Side-chain replacements in a minibinder against mouse NudC domain-containing protein 2

The target was NudC domain-containing protein 2 from Mus musculus. Its site comprised a helix bearing charged and hydrophobic side chains, a following phenylalanine-rich loop and a short helical turn. All structures, contacts and binding outcomes were predicted from models of the complex, and none was measured.

Target sequence: SAPFEERSGVVPCGTPWGQWYQTLEEVFIEVQVPPGTRAQDIQCGLQSRHVALAVGGREILKGKLFDSTIADEGTWTLEDRKMVRIVLTKTKRDAANCWTSLLESEYAADPWVQDQMQRKLTLERFQKENPGFDFSGAEISGNYTKGGPDFSNLEK

Starting binder sequence: MTKKEKVERRIYLFKVDVDFLLDALESYSERHSLEAAREYLKKLIKIMEKYKQEFINDIEEILK

Computed backbone of the complex, before any changes:
Amino acid sequence: SAPFEERSGVVPCGTPWGQWYQTLEEVFIEVQVPPGTRAQDIQCGLQSRHVALAVGGREILKGKLFDSTIADEGTWTLEDRKMVRIVLTKTKRDAANCWTSLLESEYAADPWVQDQMQRKLTLERFQKENPGFDFSGAEISGNYTKGGPDFSNLEK
Amino acid sequence: MTKKEKVERRIYLFKVDVDFLLDALESYSERHSLEAAREYLKKLIKIMEKYKQEFINDIEEILK
Repeated sequence: SAPFEERSGVVPCGTPWGQWYQTLEEVFIEVQVPPGTRAQDIQCGLQSRHVALAVGGREILKGKLFDSTIADEGTWTLEDRKMVRIVLTKTKRDAANCWTSLLESEYAADPWVQDQMQRKLTLERFQKENPGFDFSGAEISGNYTKGGPDFSNLEK
Repeated sequence: MTKKEKVERRIYLFKVDVDFLLDALESYSERHSLEAAREYLKKLIKIMEKYKQEFINDIEEILK
């Protein structure tokens, strides 16, 4: 089934190999791999502005990241032998630096997902900067309402 | 990015800020008494003033 459907609180951008999503401080890349995949089958290169992942000698993704990350803090894990999870730490960690694609040229979120990602980061910022204030109402009305099907009609 | 594009992006970000705060107020008011909503609004206005000032400062910096 869909191994990523249970991650509440994130706004994922789907890809042919899985999904990616972000927080204010981190970018997460989750890649489906064949059952029985072992860590020795995985080649993962994480640099400040570049990512490369191959599984069993087959390249899954490779390219220049949307923005800079802290290379020393990048990690990957093989989870339950069915998913590789890469965690990257952003160098620019405010809501103005929402990534609209994973790589400069690939895996861009559509406009609706980009807006939802931005709204999620804004909520995270508000909670961080205003401790003790109740933003729960904004999560209910802002995170999933009305935005998806409606904005394509407003373009014209 | 041109100055015009920077301003447009910053306006979008401020609109997102304001939308969230107004949504929070609307939701809170639907779930609580008028007395509680009034106290919530007082605190919300202080938060909104902070983000308004950040917006003004950012726009002024772009236009320098």

The binder had 64 residues, so all higher numbers below belong to the target. Its first helix ran along the target helix from Asp115 to Phe126, while its second met Arg125, Phe126, Glu129, Asn130 and the loop around Phe133. Each design was made from, and compared with, the best one so far, termed the working design.

1. Arg9Ile with Tyr12Thr scored below the starting design. Binder Arg9 had hydrogen-bonded to target Gln118, and Tyr12 had rested against Gln118 while bonding to Asp115. Neither shorter side chain kept a stable contact, suggesting that reach mattered at one or both positions. Salt bridges to target Arg119 and Arg125 were also lost elsewhere.

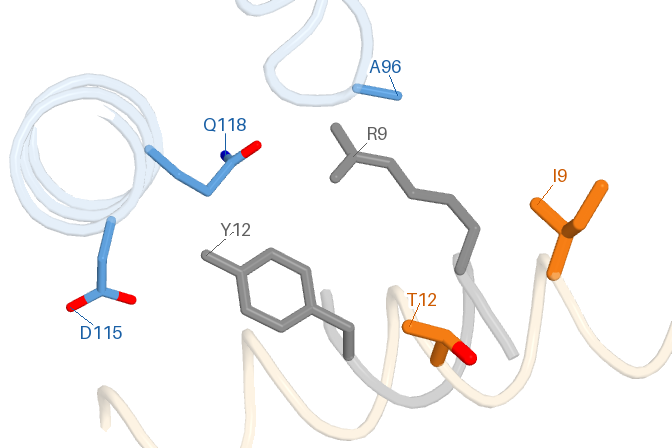
Arg9Ile and Tyr12Thr, with old side chains in gray, new ones in orange and target Ala96, Asp115 and Gln118 in blue. The close-ups each come from a single predicted structure, whose polar contacts are dashed; only those that persist from model to model count as bonds in the text.

2. Ser27Gly with Tyr28Phe was predicted to be beneficial and became the working design. Contact between position 27 and target Gly137 became marginal, and the ring at 28 only grazed the target before and after. Binder Phe20 gained contact with Thr122, and Leu21 with Phe135, although Asp19 lost its salt bridge to Arg119. Removing the serine side chain may have let the helix settle closer.

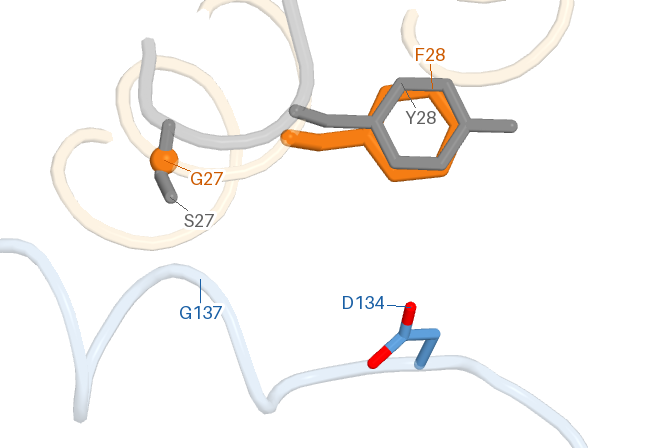
Ser27Gly and Tyr28Phe beside target Asp134 and Gly137.

3. Asp17Met with Asp23Ser scored level with the working design and was not kept. Methionine preserved contact with target Phe126 but could not pair with Arg125. Serine stayed against Ala138, giving up a salt bridge to Arg119 and a backbone hydrogen bond to Ser141. Either those bonds contributed little, or new contacts from binder Lys15 and Val16 compensated.

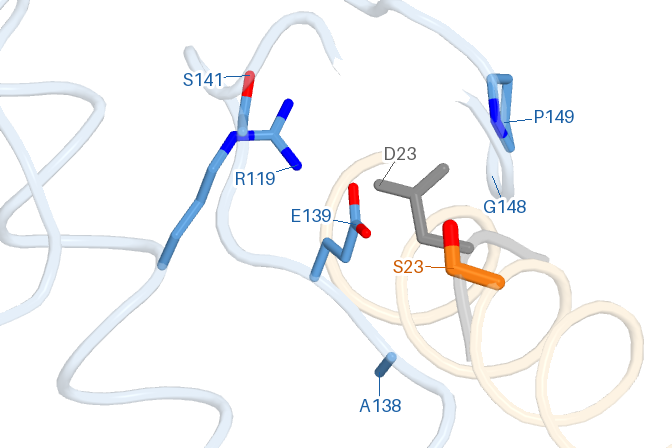
Asp23Ser with nearby target residues, including Arg119, Ala138 and Ser141.

4. For Glu30Lys, Lys43Gly and Met48Tyr, the predicted effect was positive, and all three were carried forward. Positions 30 and 48 had no persistent target contact in either form, and glycine surrendered most of the lysine's contact with target Phe133. Binder Val16 gained contact with Arg119 and Thr122, and Ile47 with Phe126, but other contacts disappeared. The interface offered no clear explanation for the gain.

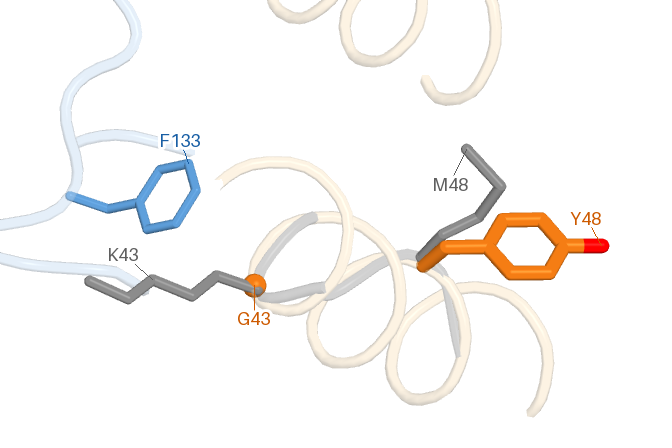
Lys43Gly and Met48Tyr, shown with target Phe133.

5. Ala24Met with Arg31Lys was predicted to be deleterious. Methionine reached target Phe126 and Phe135, while binder Phe20 lost contact with Phe135 and Ala138. Lysine lacked the arginine's hydrogen bond to Ser136. Crowding by the larger residue at 24, or the missing bond, could account for the decline.

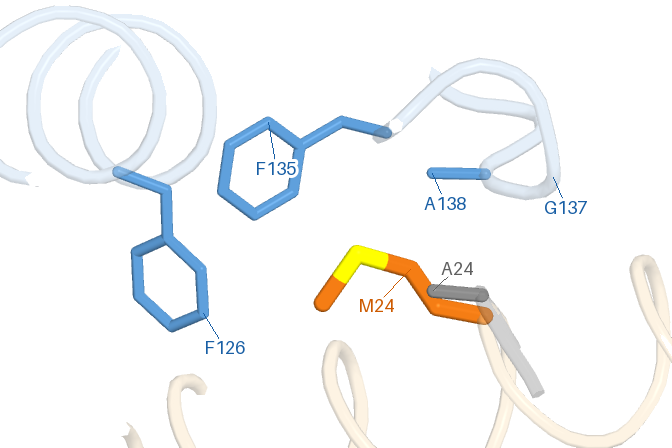
Ala24Met among target Phe126, Phe135, Gly137 and Ala138.

6. The design carrying Asp17Ile and Asp23Asn scored below the working design. Isoleucine retained contact with target Phe126 without the Arg125 salt bridge, while asparagine added contacts with Ser141, Gly142, Tyr144 and Pro149. The same bridge had been lost without net penalty in design 3, so its absence alone seemed an insufficient explanation.

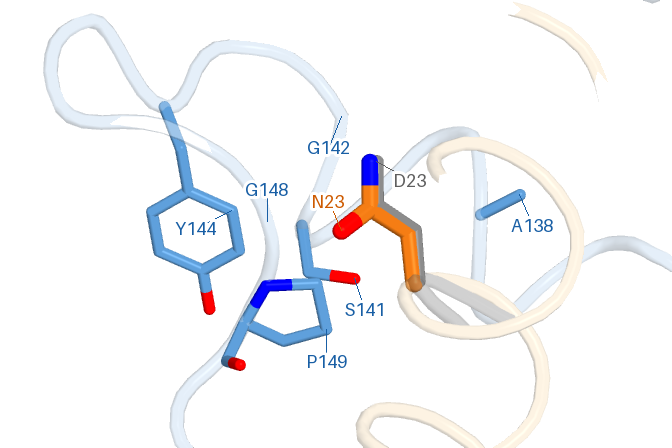
Asp23Asn near target Ala138, Ser141, Tyr144 and Pro149, with the old binder superimposed on the new pose.

7. Arg9Lys with Asp17Glu had a negative predicted effect. Lysine lost the hydrogen bond that Arg9 now made to the backbone of target Ala96, whereas glutamate preserved the contacts with Arg125 and Phe126. Binder Ile47 also parted from Phe126. Both replacements conserved charge, so geometry may have mattered, but neither was tested alone.

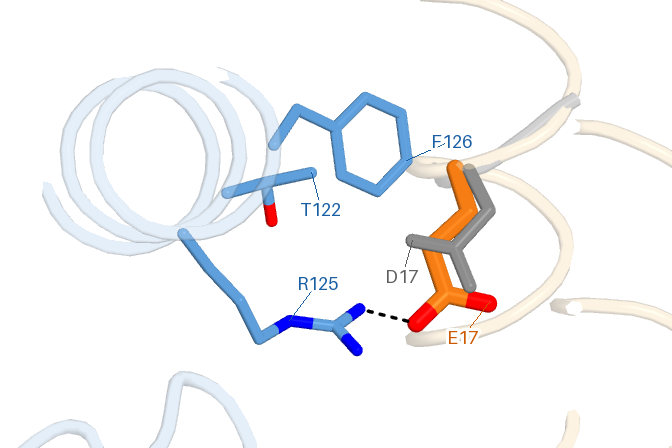
Asp17Glu beside target Thr122, Arg125 and Phe126.

8. Phe20Ile with Tyr51Trp was predicted to be neutral and was not adopted. Isoleucine kept contact with target Thr122, Leu123 and Phe126, exchanging Phe135 and Ala138 for Arg119. Tryptophan remained against Phe126 but lost the tyrosine's contact with Arg125 and its hydrogen bonds to Glu129 and Asn130. Both replacements may have been tolerated, or their effects may have cancelled.

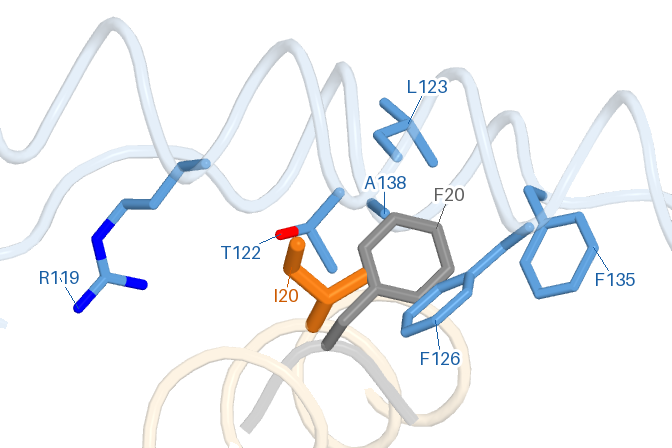
Phe20Ile among target Arg119, Thr122, Leu123, Phe126, Phe135 and Ala138.

9. Together, Arg31Asn, Tyr40Ile and Gly43Trp scored below the working design. Tryptophan bonded to target Asn130 and lay against Phe133 and Phe135. Isoleucine lost the tyrosine's bond to the Asp134 backbone, and the hydrogen bond from position 31 moved from Ser136 to the Gly137 backbone. The binder shifted, losing first-helix contacts with Phe126 and Ala138, possibly to accommodate the bulky indole.

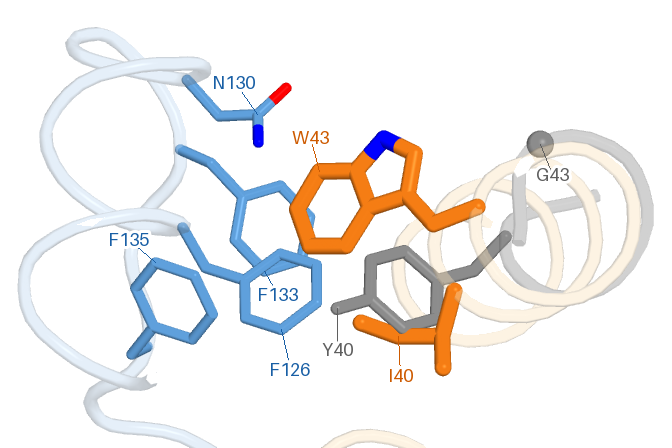
Gly43Trp and Tyr40Ile near target Asn130, Phe133 and Phe135, with the old binder overlaid on the new pose.

10. Arg9Ser, Leu13Asn and Val16Thr left the prediction essentially unchanged and were not retained. Serine no longer reached the target, but Asn13 took over hydrogen bonding to the Ala96 backbone, which may have compensated. Threonine, similar in shape to valine, kept contact with Gln118 and Thr122, though not with Arg119.

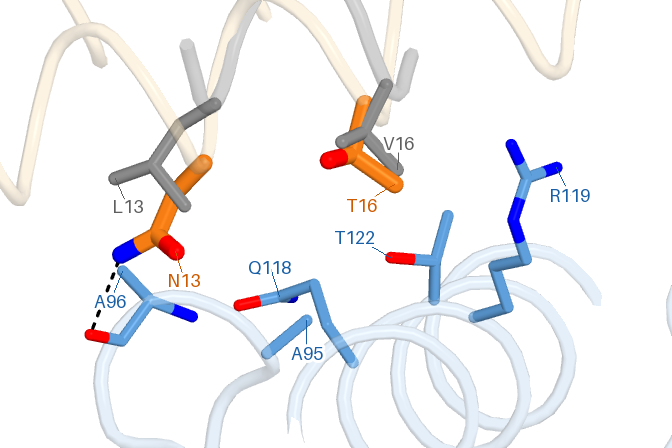
Val16Thr and Leu13Asn beside target Ala96, Gln118, Arg119 and Thr122.

11. Gly27Gln with Tyr51Met scored far below the working design. Glutamine pressed against target Gly137 and Ser141, where glycine had made almost no contact. Methionine kept only the Phe126 contact, losing Arg125 and the hydrogen bonds to Glu129 and Asn130. Tryptophan had lost the same contacts in design 8 without net cost, so bulk at 27 or the absence of a ring at 51 may have contributed.

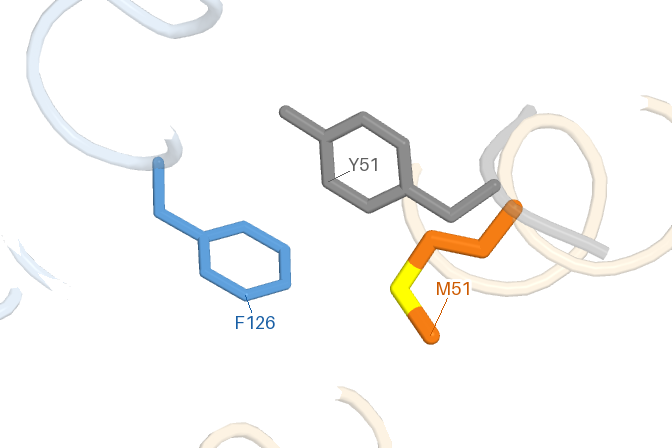
Tyr51Met beside target Phe126, with the old binder superimposed on the new pose.

12. Phe20Val with Gly43Glu scored above the working design and replaced it. Valine sat among target Arg119, Thr122, Leu123 and Phe126, no longer reaching Phe135 or Ala138, and glutamate restored side-chain contact with Phe133. Binder Asp19 gained packing against Arg119, and Tyr40 against Asp134, while Asp17 lost its bridge to Arg125. A compact residue at 20 may have fitted the target helix better, and glutamate favors helices more than glycine does, but the contributions were not separated.

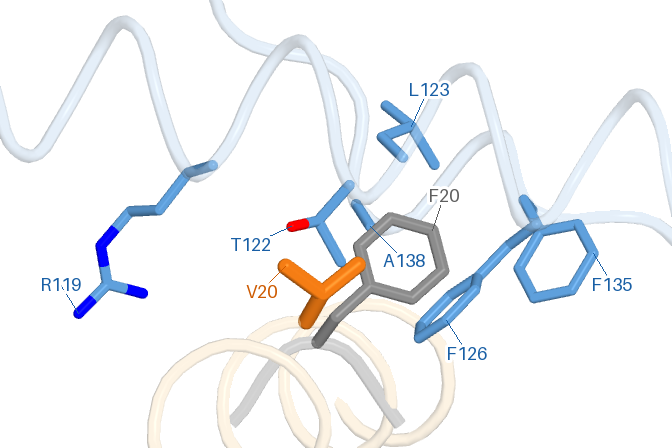
Phe20Val among target Arg119, Thr122, Leu123, Phe126, Phe135 and Ala138.

13. The predicted effect of Lys30Glu with Arg31Lys was negligible, and the working design stood. Position 30 remained without a lasting target contact, and both residues at 31 merely brushed target Ser136. This was consistent with both positions lying outside the core of the interface.

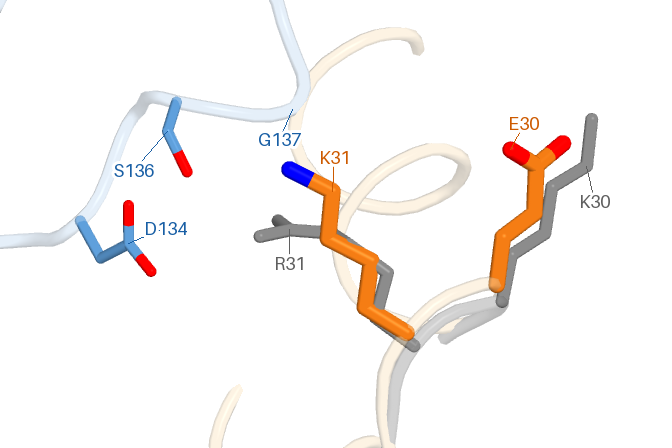
Arg31Lys and Lys30Glu, shown with target Asp134, Ser136 and Gly137.

14. Tyr40Glu with Glu54Gln was predicted to be neutral and was set aside. Glu40 held the contact with target Phe133 but lost those with Asp134, and Gln54 turned the Arg125 salt bridge into a hydrogen bond. Binder Phe28 and Arg31 engaged Asp134 instead, perhaps offsetting the loss.

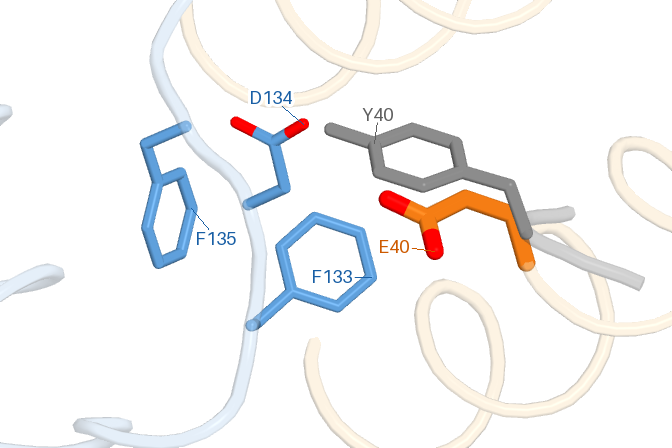
Tyr40Glu beside target Phe133, Asp134 and Phe135.

15. Asp23Tyr with Arg31Ser scored about the same as the working design, which was retained. Tyrosine kept contact with target Ala138 and extended to Gly137 and Leu154, while serine lost the arginine's faint contact with Ser136. Covering more of this edge brought no evident advantage.

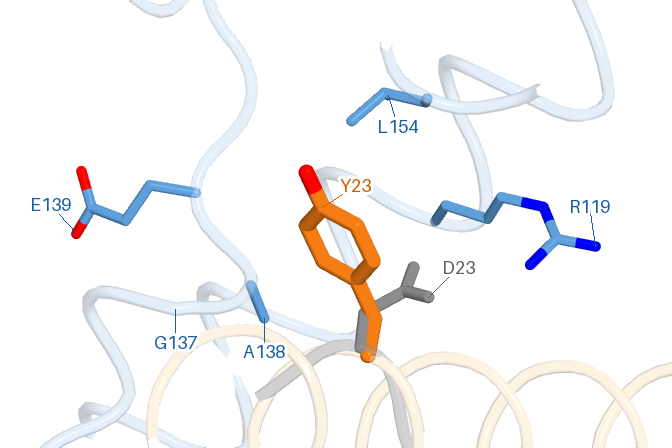
Asp23Tyr with target residues including Gly137, Ala138 and Leu154.

16. Arg9Lys with Val20Ile had no appreciable predicted effect and was not carried forward. Isoleucine met the same target residues as valine, suggesting that either branched side chain suited the patch. Lysine again lost the bond to the Ala96 backbone, while binder Glu26 gained contacts with Asn143 and Pro149.

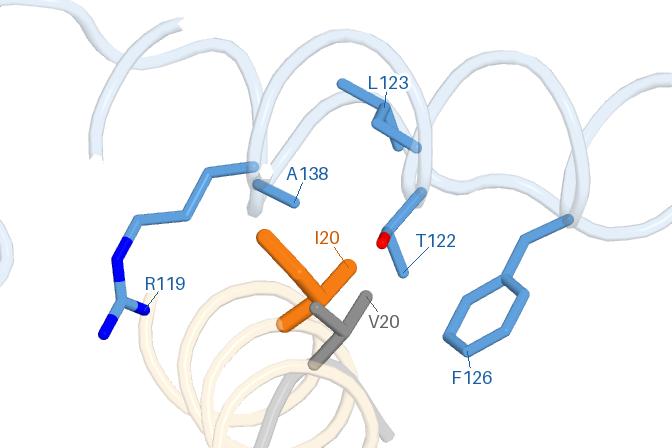
Val20Ile among target Arg119, Thr122, Leu123 and Phe126.

17. Arg9Lys, Asp17Glu and Glu43Arg were together predicted to be neutral and were not kept. Lys9 lost the Ala96 bond, Glu17 reached target Thr122 and paired with Arg125, and binder Asp19 lost its bridge to Arg119. Arginine lay against Phe133 as glutamate had, suggesting that the aliphatic stem mattered more than charge. The first two replacements had scored lower in design 7, so their effect apparently depended on the surrounding sequence.

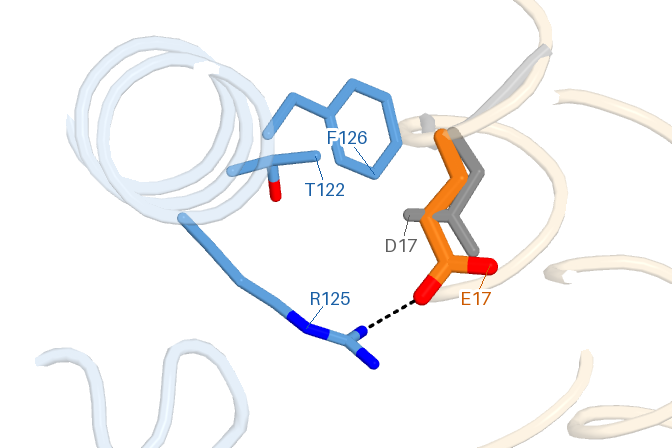
Asp17Glu, shown with target Thr122, Arg125 and Phe126.

18. Asp19Glu with Ile47Ala scored on a par with the working design and was not adopted. Glutamate maintained the salt bridge to target Arg119 but approached the like charge of Asp115. Alanine lost contact with Phe133 and only skimmed Asn130. The contacts did not explain why these changes were tolerated.

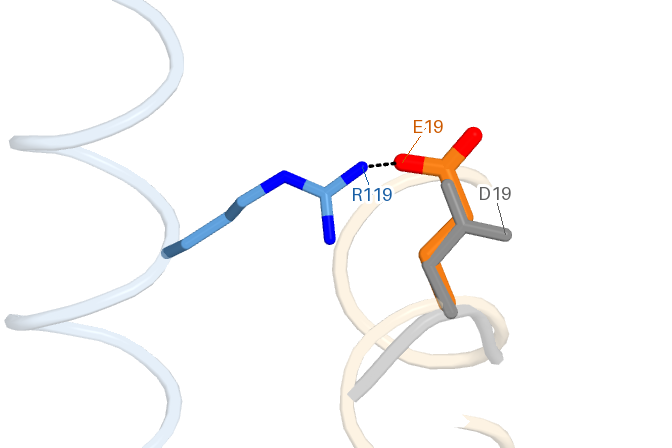
Asp19Glu beside target Arg119.

The best design overall was design 12, which combined Phe20Val, Ser27Gly, Tyr28Phe, Glu30Lys, Lys43Glu and Met48Tyr. It scored far above the starting design, and its interface was predicted with confidence.

Final binder sequence: MTKKEKVERRIYLFKVDVDVLLDALEGFSKRHSLEAAREYLKELIKIYEKYKQEFINDIEEILK

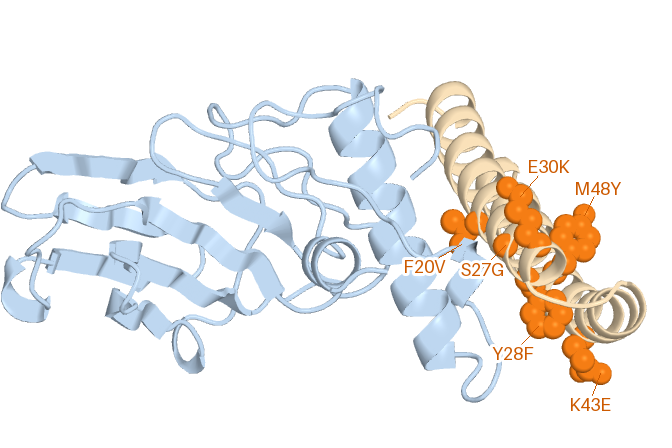
The final complex, with the target in pale blue, the binder in pale orange and side chains that differ from the start as orange spheres.

The predictions favored a first helix presenting hydrophobic residues at binder positions 16, 20 and 21 to the target surface formed by Arg119, Thr122, Leu123 and Phe126, with valine or isoleucine at 20. Alongside these, Tyr12 bonded to Asp115, Leu13 lay against Ala96 and Gln118, and an acid at 19 paired with Arg119. On the second helix, positions 40, 43, 44 and 47 surrounded target Phe133, with a long side chain of either charge accepted at 43. Tyr51 combined aromatic contact at Phe126 with hydrogen bonds to Glu129 and Asn130, flanked by Lys50 bonding to Asn130 and an acid or amide at 54 meeting Arg125.

The predictions disfavored designs that shortened binder residues 9 and 12 together, enlarged the small residues at 24 or 27, or placed isoleucine at 17, tryptophan at 43 or methionine at 51. Because replacements were always combined, each of these preferences remained an inference. Extra contacts with the target's C-terminal tail did not accompany any predicted improvement.